# Fitting a minibinder to a Veillonella exporter family protein

The target is a threonine/serine exporter family protein from Veillonella, possibly just one domain of it.

Target sequence: MTSVELEIILKAGKILLSSGAEISRTEDTMNYIARAMNFKDLEAYVSNRGIFATAKKADGTEITRICNVPEVDINLSKIESVNALSRRVTQKNITIEEIESELNQIDTMPDYSFFGD

Starting design: MSLSEVLKEVFKLLVMYEDNGATEDEVRAYAERRRDEYGPAYVQSAEAMLEVMRAGGDYVEVEEAVERVMAAN

In silico complex, binder last:
Amino acid sequence: MTSVELEIILKAGKILLSSGAEISRTEDTMNYIARAMNFKDLEAYVSNRGIFATAKKADGTEITRICNVPEVDINLSKIESVNALSRRVTQKNITIEEIESELNQIDTMPDYSFFGD
Amino acid sequence: MSLSEVLKEVFKLLVMYEDNGATEDEVRAYAERRRDEYGPAYVQSAEAMLEVMRAGGDYVEVEEAVERVMAAN
């Protein structure tokens, strides 16, 4: 796994957790994306305020990334979009660059409230 | 231990502290029991993490504090 690929997986987790996904579901989706990218050595630790992820590089050394997720702003559209992207990664019809671009687009999606804003 | 290995173990302590209700004394004792196996820099990094969290810091500040401890060793 490269640092770019680990950062993609971490960004997916950050979007999910910050949009209101449960901790266990966030971990499951991060592992699902990693497996779909053919990485079997991801260790993801998700907490209420942040994410730690580690993996082995091709040379056998470890790479670690940490991010803050200090507040949740519920956004069901972002959650569904990350889930849909994860299924497309499984289908192997999307490049790393396209995944990164789509995550950036998802990250900027407007919030929608069921009770009117 | 490498920086990545220390960060991994310190982050587990951070989860114990923040999410699982461990006290600072419990975290410190847990780290101290592993001094002979993990080395003094791990124990120093655990203490640095507690200082950051006591000051209201975040997880990236913990990473930076651990990096400083490891660079000094």
């Amino acid at each position: 796994m490269t640092s770019v690929e680990l950062e993609i997986i971490l960004k997916a987790g950050k979007i999910l957790l910050s949009s209101g996904a449960e901790i266990s579901r966030t971990e499951d989706t991060m592992n699902y994306i990693a497996r779909a990218m053919n990485f079997k050595d991801l260790e993801a630790y998700v907490s209420n305020r942040g994410i730690f992820a580690t993996a082995k590089k091709a040379d056998g050394t470890e790479i670690t990334r940490i991010c803050n997720v200090p507040e949740v702003d519920i956004n069901l559209s972002k959650i569904e979009s990350v889930n849909a992207l994860s299924r497309r990664v499984t289908q192997k019809n999307i490049t790393i660059e396209e995944i990164e671009s789509e995550l950036n687009q998802i990250d900027t999606m407007p919030d929608y409230s069921f009770f009117g804003d | 231990m490498s920086l990545s290995e220390v960060l991994k173990e310190v982050f587990k302590l951070l989860v114990m502290y923040e999410d699982n209700g461990a006290t600072e004394d419990e975290v410190r004792a847990y780290a101290e029991r592993r001094r002979d196996e993990y080395g003094p820099a791990y124990v120093q990094s655990a203490e640095a993490m507690l200082e950051v969290m006591r000051a209201g810091g975040d997880y990236v500040e913990v990473e930076e504090a651990v990096e400083r401890v490891m660079a000094a060793n």

The 73-residue minibinder lies against the target's strands and an adjoining loop. From binder helix 1, Lys8 forms a salt bridge with target Glu43, Phe11 rests on target Tyr45 and Phe52, and Glu18 and Asp19 meet the loop. Binder Asp58 and the start of helix 4 sit by target Asn68, with Glu63 against target Ile66.

Every structure and outcome here is a computer prediction, and none has been checked by experiment.

## Trial 1

Problem: Binder Leu7 grazes target Phe52, Thr64 and Ile66, Met53 grazes target Arg49, and Asp58 hydrogen-bonds to target Asn68. Claim: Leu7Val + Met53Leu + Asp58Asn and the starting design are predicted to bind about equally. True or false?

Solution: True, so the starting design remains the running best. Val7 packs against target Phe52, Leu53 stays marginal, and Asn58 touches target Asn68 without the hydrogen bond. These conservative edits may each matter little, or their effects may cancel.

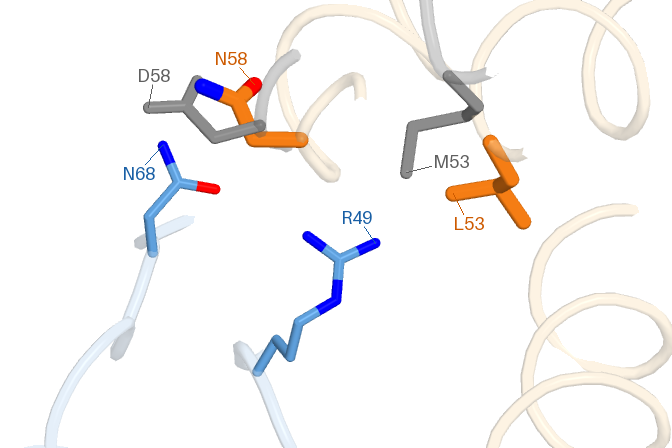
Asp58Asn and Met53Leu with target Arg49 and Asn68; close-ups show old side chains gray, new ones orange and target residues blue. In every panel, a dashed line is a polar contact in that particular model; some don't hold up in repeat predictions, and the text doesn't count them.

## Trial 2

Problem: Binder Asp58, in the loop before helix 4, lies against target Asn68 and hydrogen-bonds to it. What's the likely effect of Asp58Leu?

Solution: Likely a loss in binding, so the edit is dropped. The variant cannot be placed reliably on the target. Since asparagine was tolerated alongside other edits, this position may need a small polar side chain more than that particular bond.

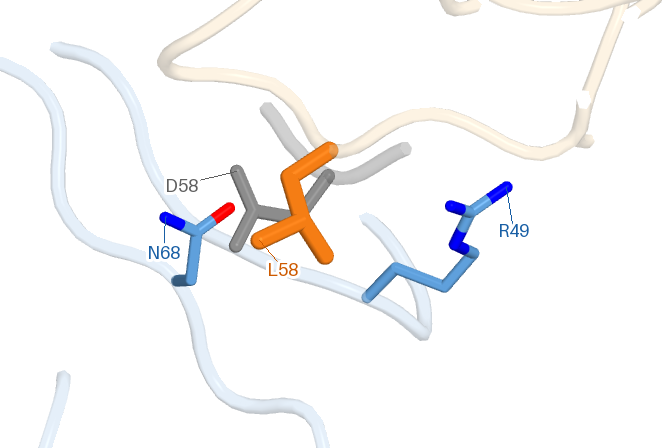
Asp58Leu with target Arg49 and Asn68.

## Trial 3

Problem: Binder Tyr59, on helix 4, hydrogen-bonds to target Ser47 and covers Ser47, Arg49 and Gly50, while its backbone bonds to target Asn68. Is Tyr59Glu predicted to be better, worse or the same as the running best?

Solution: Worse, with no dependable binding position, and it is discarded. Glutamate might seem a good partner for target Arg49, but it probably cannot replace the ring's broad packing surface.

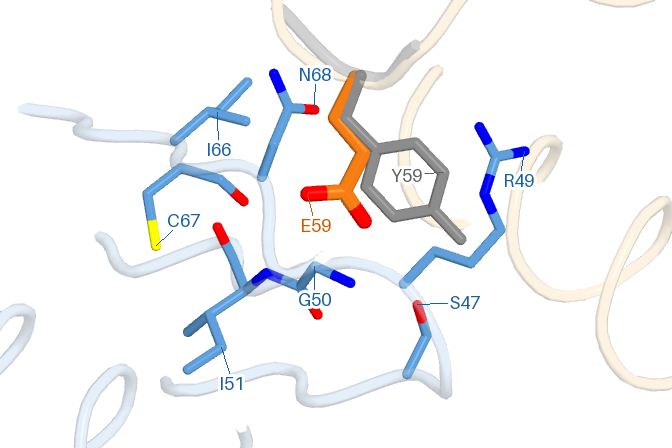
Tyr59Glu, overlaid on the earlier pose, with target Ser47, Arg49, Gly50 and Asn68.

## Trial 4

Problem: Binder Leu7 sits at the edge of target Phe52, Phe11 packs against target Tyr45 and Phe52, and Asp58 bonds to target Asn68. Does Leu7Glu + Phe11Arg + Asp58Glu improve or worsen predicted binding?

Solution: It worsens it, and the running best stands. The complex is too uncertain to read. Placing charges against a hydrophobic patch is a plausible cause, though the edits cannot be separated.

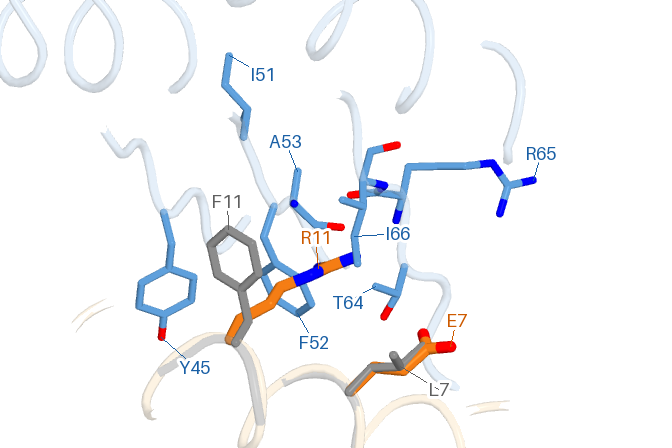
Phe11Arg and Leu7Glu, overlaid on the earlier pose, with target Tyr45, Phe52, Thr64 and Ile66.

## Trial 5

Problem: Binder Tyr59 lies across target Ser47, Arg49 and Gly50. How would binding shift if the binder took on Tyr59Lys?

Solution: It would likely weaken, so tyrosine stays. Again no trustworthy arrangement emerges. Both charges fare worse here, which suggests that the missing ring matters more than the sign of the charge.

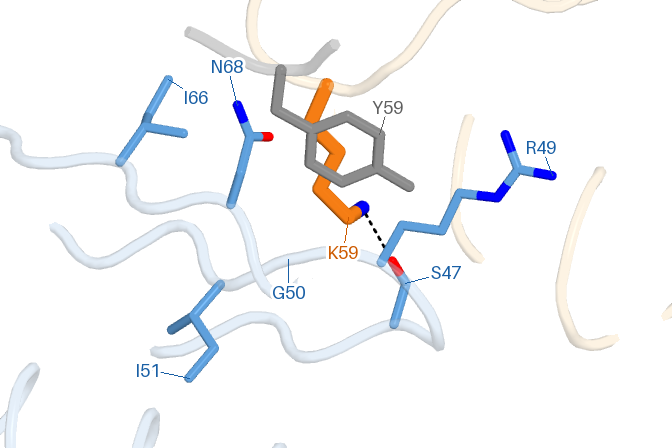
Tyr59Lys with target Ser47, Arg49, Gly50 and Asn68.

## Trial 6

Problem: Binder Glu63, on helix 4, rests against target Ile66. Claim: Glu63Gln and the running best are predicted to bind about equally. True or false?

Solution: False; the variant is predicted to bind better and becomes the running best. Gln63 keeps the packing and adds a hydrogen bond to the backbone of target Ile66. Elsewhere, binder Phe11 gains contact with target Gly50 and Ile51, and binder Ser4 bonds to target Glu62. Unlike a carboxylate, an amide can both donate and accept hydrogen bonds, which probably suits an exposed strand backbone.

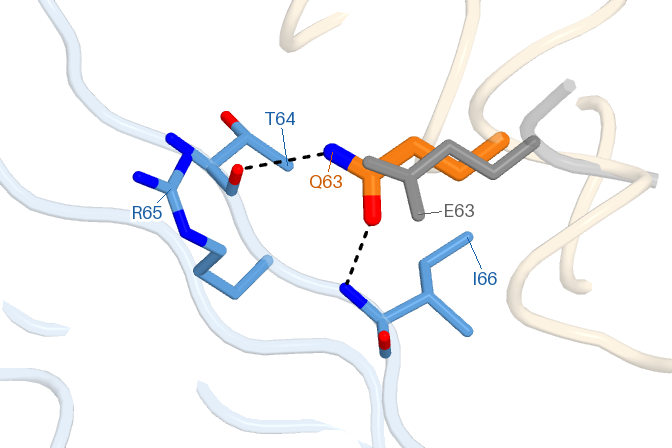
Glu63Gln with target Thr64, Arg65 and Ile66.

## Trial 7

Problem: In the running best, binder Asp19 on helix 1 packs against target Asn48. What's the likely effect of Asp19Asn?

Solution: Likely a loss in binding, and the edit is set aside. Asn19 only brushes target Ser47 and Asn48, and binder Phe11 loses contact with target Tyr45 and Gly50. As size hardly changes, this loop, which carries target Arg49, may prefer a negative charge.

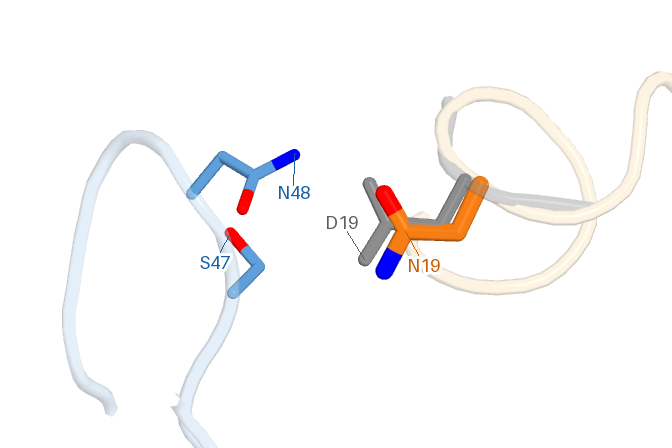
Asp19Asn, with the old binder overlaid on the new pose, beside target Ser47 and Asn48.

## Trial 8

Problem: Binder Glu18 forms a salt bridge with target Arg49, Asp19 touches target Asn48, and loop residue Thr23 has no lasting contact. Is Glu18Ala + Asp19Glu + Thr23Ser predicted to be better, worse or the same?

Solution: Much better, and all three edits join Gln63 in the running best. The salt bridge goes, but the backbone of Ala18 bonds to target Arg49. Glu19 hydrogen-bonds to target Ser47 and to the backbone of Asn48 and Arg49, packing against the latter pair. Binder Val15 now meets target Ser47, while Ser23 stays clear. The longer acid plausibly reaches into the loop as alanine makes room, but no edit can be credited alone.

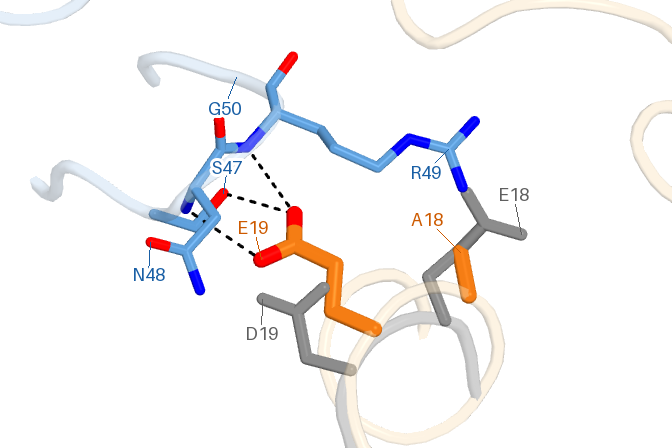
Asp19Glu and Glu18Ala with target Ser47, Asn48, Arg49 and Gly50.

## Trial 9

Problem: Binder Asp58 still packs against target Asn68 and bonds to it. In this new background, does Asp58Leu improve or worsen predicted binding?

Solution: It worsens it greatly, so aspartate stays. Leu58 packs against target Arg49 instead, the binder shifts, and its Lys8 loses contact with target Tyr45 and Phe52. A polar residue beside target Asn68 may help hold the whole binder in register.

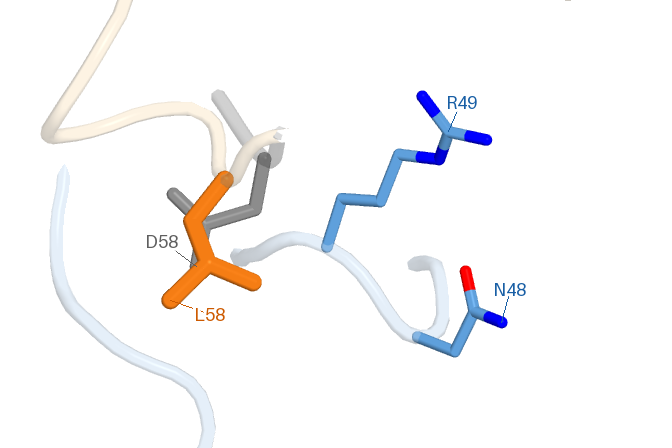
Asp58Leu, with the old binder overlaid on the new pose, beside target Asn48 and Arg49.

## Trial 10

Problem: Binder Leu7 now packs against target Thr64, Glu19 bonds to the target loop, and Val60 rests on target Cys67. How would binding shift with Leu7Asp + Glu19Arg + Val60Met?

Solution: It would likely weaken sharply, and nothing is kept. No reliable complex is predicted. Arg19 would bring positive charge near target Arg49 and cannot accept hydrogen bonds as glutamate does, though the other edits may contribute.

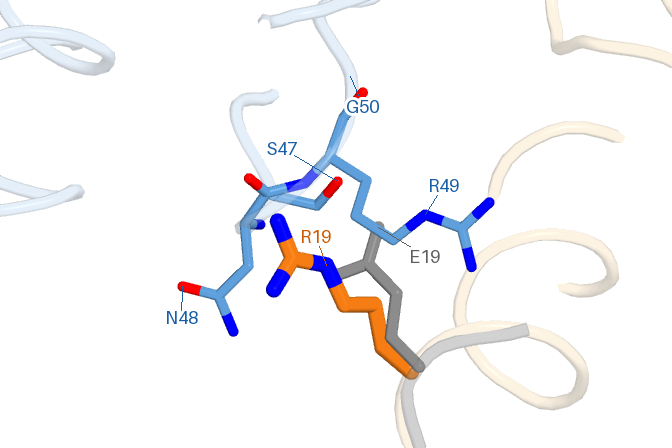
Glu19Arg, overlaid on the earlier pose, with target Ser47, Asn48, Arg49 and Gly50.

## Trial 11

Problem: Binder Ala18 and Glu19 bond to the target loop, while Ala55 on helix 3 has no regular contact. Claim: Ala18Glu + Glu19Asp + Ala55Ser and the running best are predicted to bind about equally. True or false?

Solution: False; the variant is predicted to bind far worse and is dropped. Glu18 regains its salt bridge, but Asp19 holds only target Asn48, and binder Val15 leaves target Ser47. Ser55 stays off the interface. This reversal suggests that Ala18 and Glu19 together are worth more than the salt bridge.

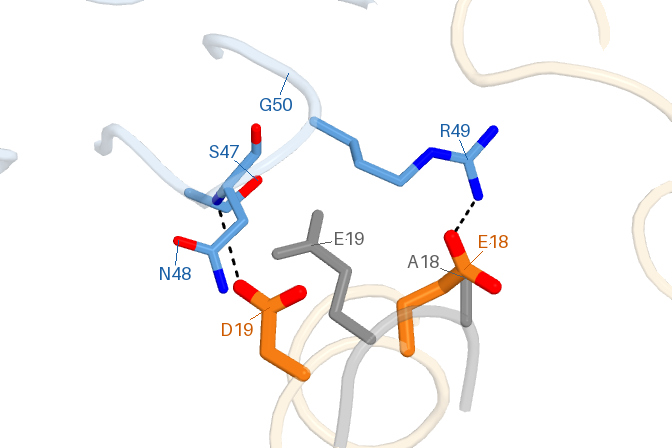
Glu19Asp and Ala18Glu with target Ser47, Asn48, Arg49 and Gly50.

## Trial 12

Problem: Binder Leu7 touches target Thr64, Phe11 nestles among target Tyr45, Gly50, Ile51, Phe52 and Ile66, and Asp58 bonds to target Asn68. What's the likely effect of Leu7Val + Phe11Leu + Asp58Glu?

Solution: Likely a large loss, with no credible placement, so the running best holds. Val7 was tolerated earlier, which casts suspicion on Leu11 underfilling the patch or Glu58 being too long.

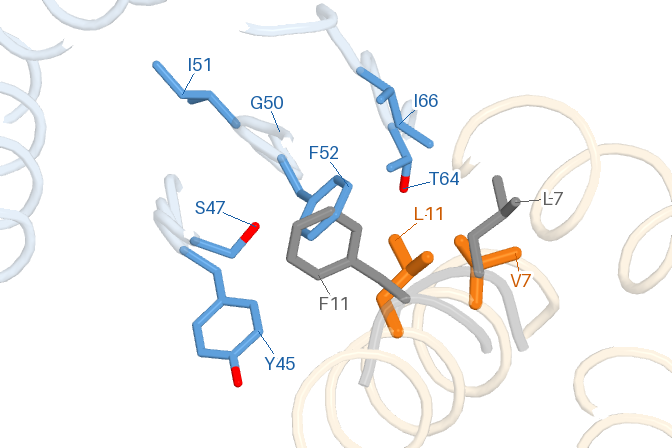
Phe11Leu and Leu7Val with target Tyr45, Phe52, Thr64 and Ile66.

## Trial 13

Problem: Binder Glu19 bonds to the target loop, Asp58 to target Asn68, and Tyr59 covers target Arg49 and Gly50. Is Glu19Asp + Asp58Asn + Tyr59Trp predicted to be better, worse or the same?

Solution: Far worse, and it is discarded. Trp59 spreads onto target Tyr45, Phe52 and Ile66, and Asn58 keeps its bond. However, the binder shifts, and Asp19 bonds to target Tyr45 and Ser47, leaving the loop backbone. The bulkier ring or the shorter acid may be responsible.

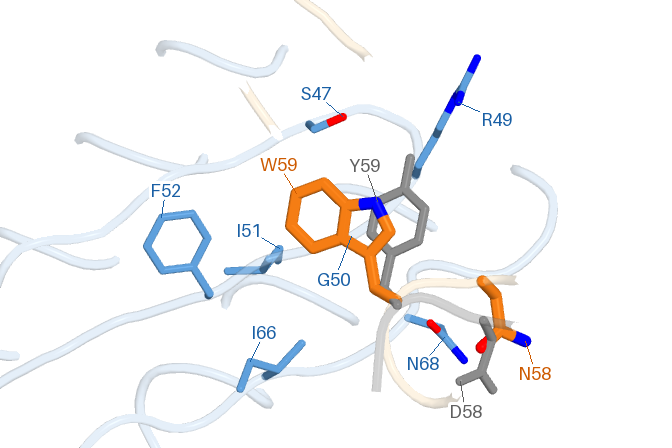
Tyr59Trp and Asp58Asn with target Arg49, Phe52, Ile66 and Asn68.

## Trial 14

Problem: Binder Leu7 touches target Thr64, Tyr59 covers target Arg49 and Gly50, and Gln63 bonds to the backbone of target Thr64 and Ile66. Does Leu7Ile + Tyr59Glu + Gln63Arg improve or worsen predicted binding?

Solution: It worsens it severely, leaving the placement uncertain, and none is kept. Tyr59Glu already hurt alone, so little can be learned about its companions.

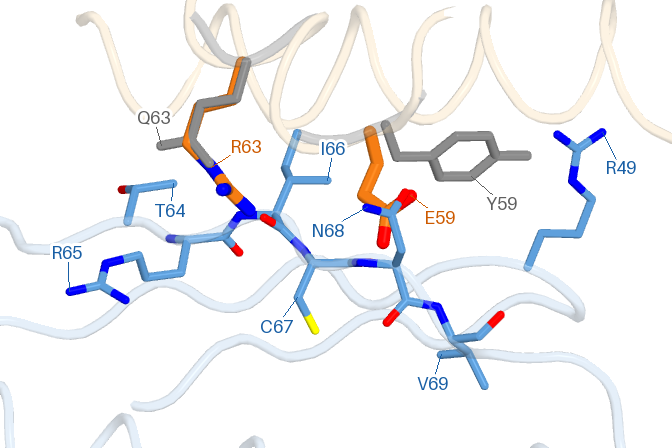
Tyr59Glu and Gln63Arg, overlaid on the earlier pose, with target Arg49, Arg65, Ile66 and Asn68.

## Trial 15

Problem: Binder Leu7 touches target Thr64. Lys8 pairs with target Glu43 and lies on Tyr45 and Phe52, where binder Phe11 also packs. How would binding shift with Leu7Met + Lys8Gly + Phe11Tyr?

Solution: It would likely weaken greatly, so the variant is dropped. Met7 adds packing, and Tyr11 bonds to target Ser47 and the backbone of Gly50 and Ile51, but Gly8 scarcely reaches target Phe52. Losing lysine's salt bridge and packing may outweigh those gains, and glycine can also destabilize a helix.

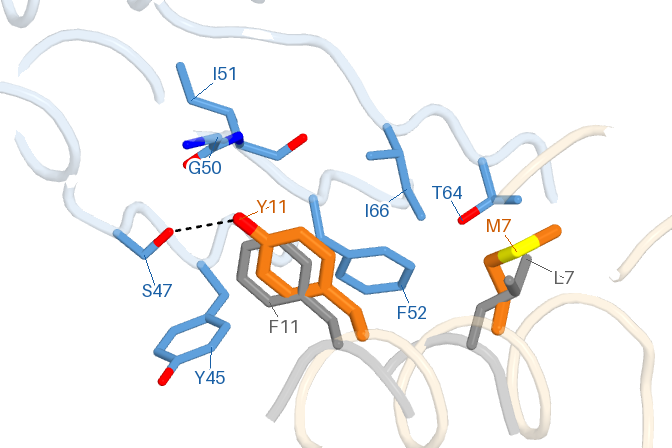
Phe11Tyr and Leu7Met with target Tyr45, Ser47, Phe52 and Ile66.

## Trial 16

Problem: Binder Leu7 touches target Thr64, Lys8 pairs with target Glu43, and Gln63 bonds to the target's strand backbone. Claim: Leu7Met + Lys8Tyr + Gln63Asn and the running best are predicted to bind about equally. True or false?

Solution: False; the variant is predicted to bind far worse and is not kept. Met7 adds contact with target Phe52. Tyr8 packs against target Tyr45 and Phe52 without a salt bridge, and the shorter Asn63 touches target Ile66 without hydrogen bonds. Either polar loss could explain the result.

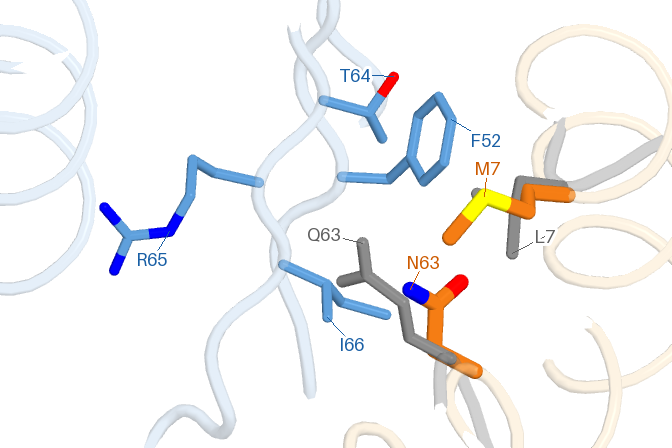
Gln63Asn and Leu7Met with target Phe52, Thr64, Arg65 and Ile66.

## What this target wants

The overall best comes from trial 8 and carries Glu18Ala + Asp19Glu + Thr23Ser + Glu63Gln. Its interface is confidently modelled, and it is predicted to bind far better than the start.

Final design: MSLSEVLKEVFKLLVMYAENGASEDEVRAYAERRRDEYGPAYVQSAEAMLEVMRAGGDYVEVQEAVERVMAAN

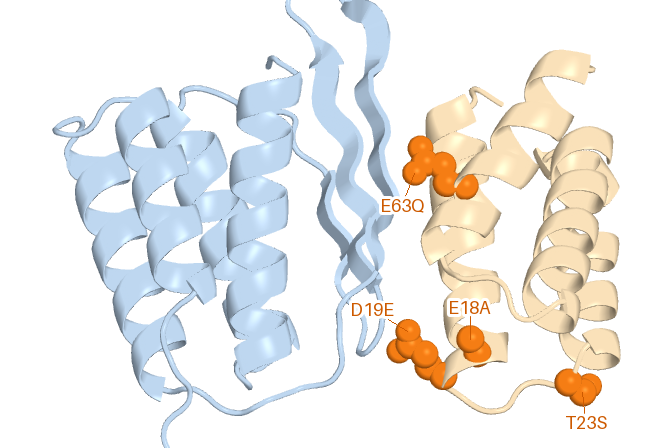
The final complex, with the target pale blue, the binder pale orange and the changed side chains as orange spheres.

On binder helix 1, the predictions favor glutamate at 19, with alanine at 18, to engage the target loop from Ser47 to Arg49. They also favor Phe11 on the target's hydrophobic patch and Lys8 beside target Glu43, though these two were changed only alongside other edits.

Further along the binder, they favor a small polar residue at 58 by target Asn68, tyrosine at 59 over target Arg49 and Gly50, and glutamine at 63 to reach the strand backbone.

They argue against leucine at 58, either charge at 59, and shortening or neutralizing the acid at 19. Extra contacts alone are a poor guide, since variants that gain packing while losing polar anchors are predicted to bind worse.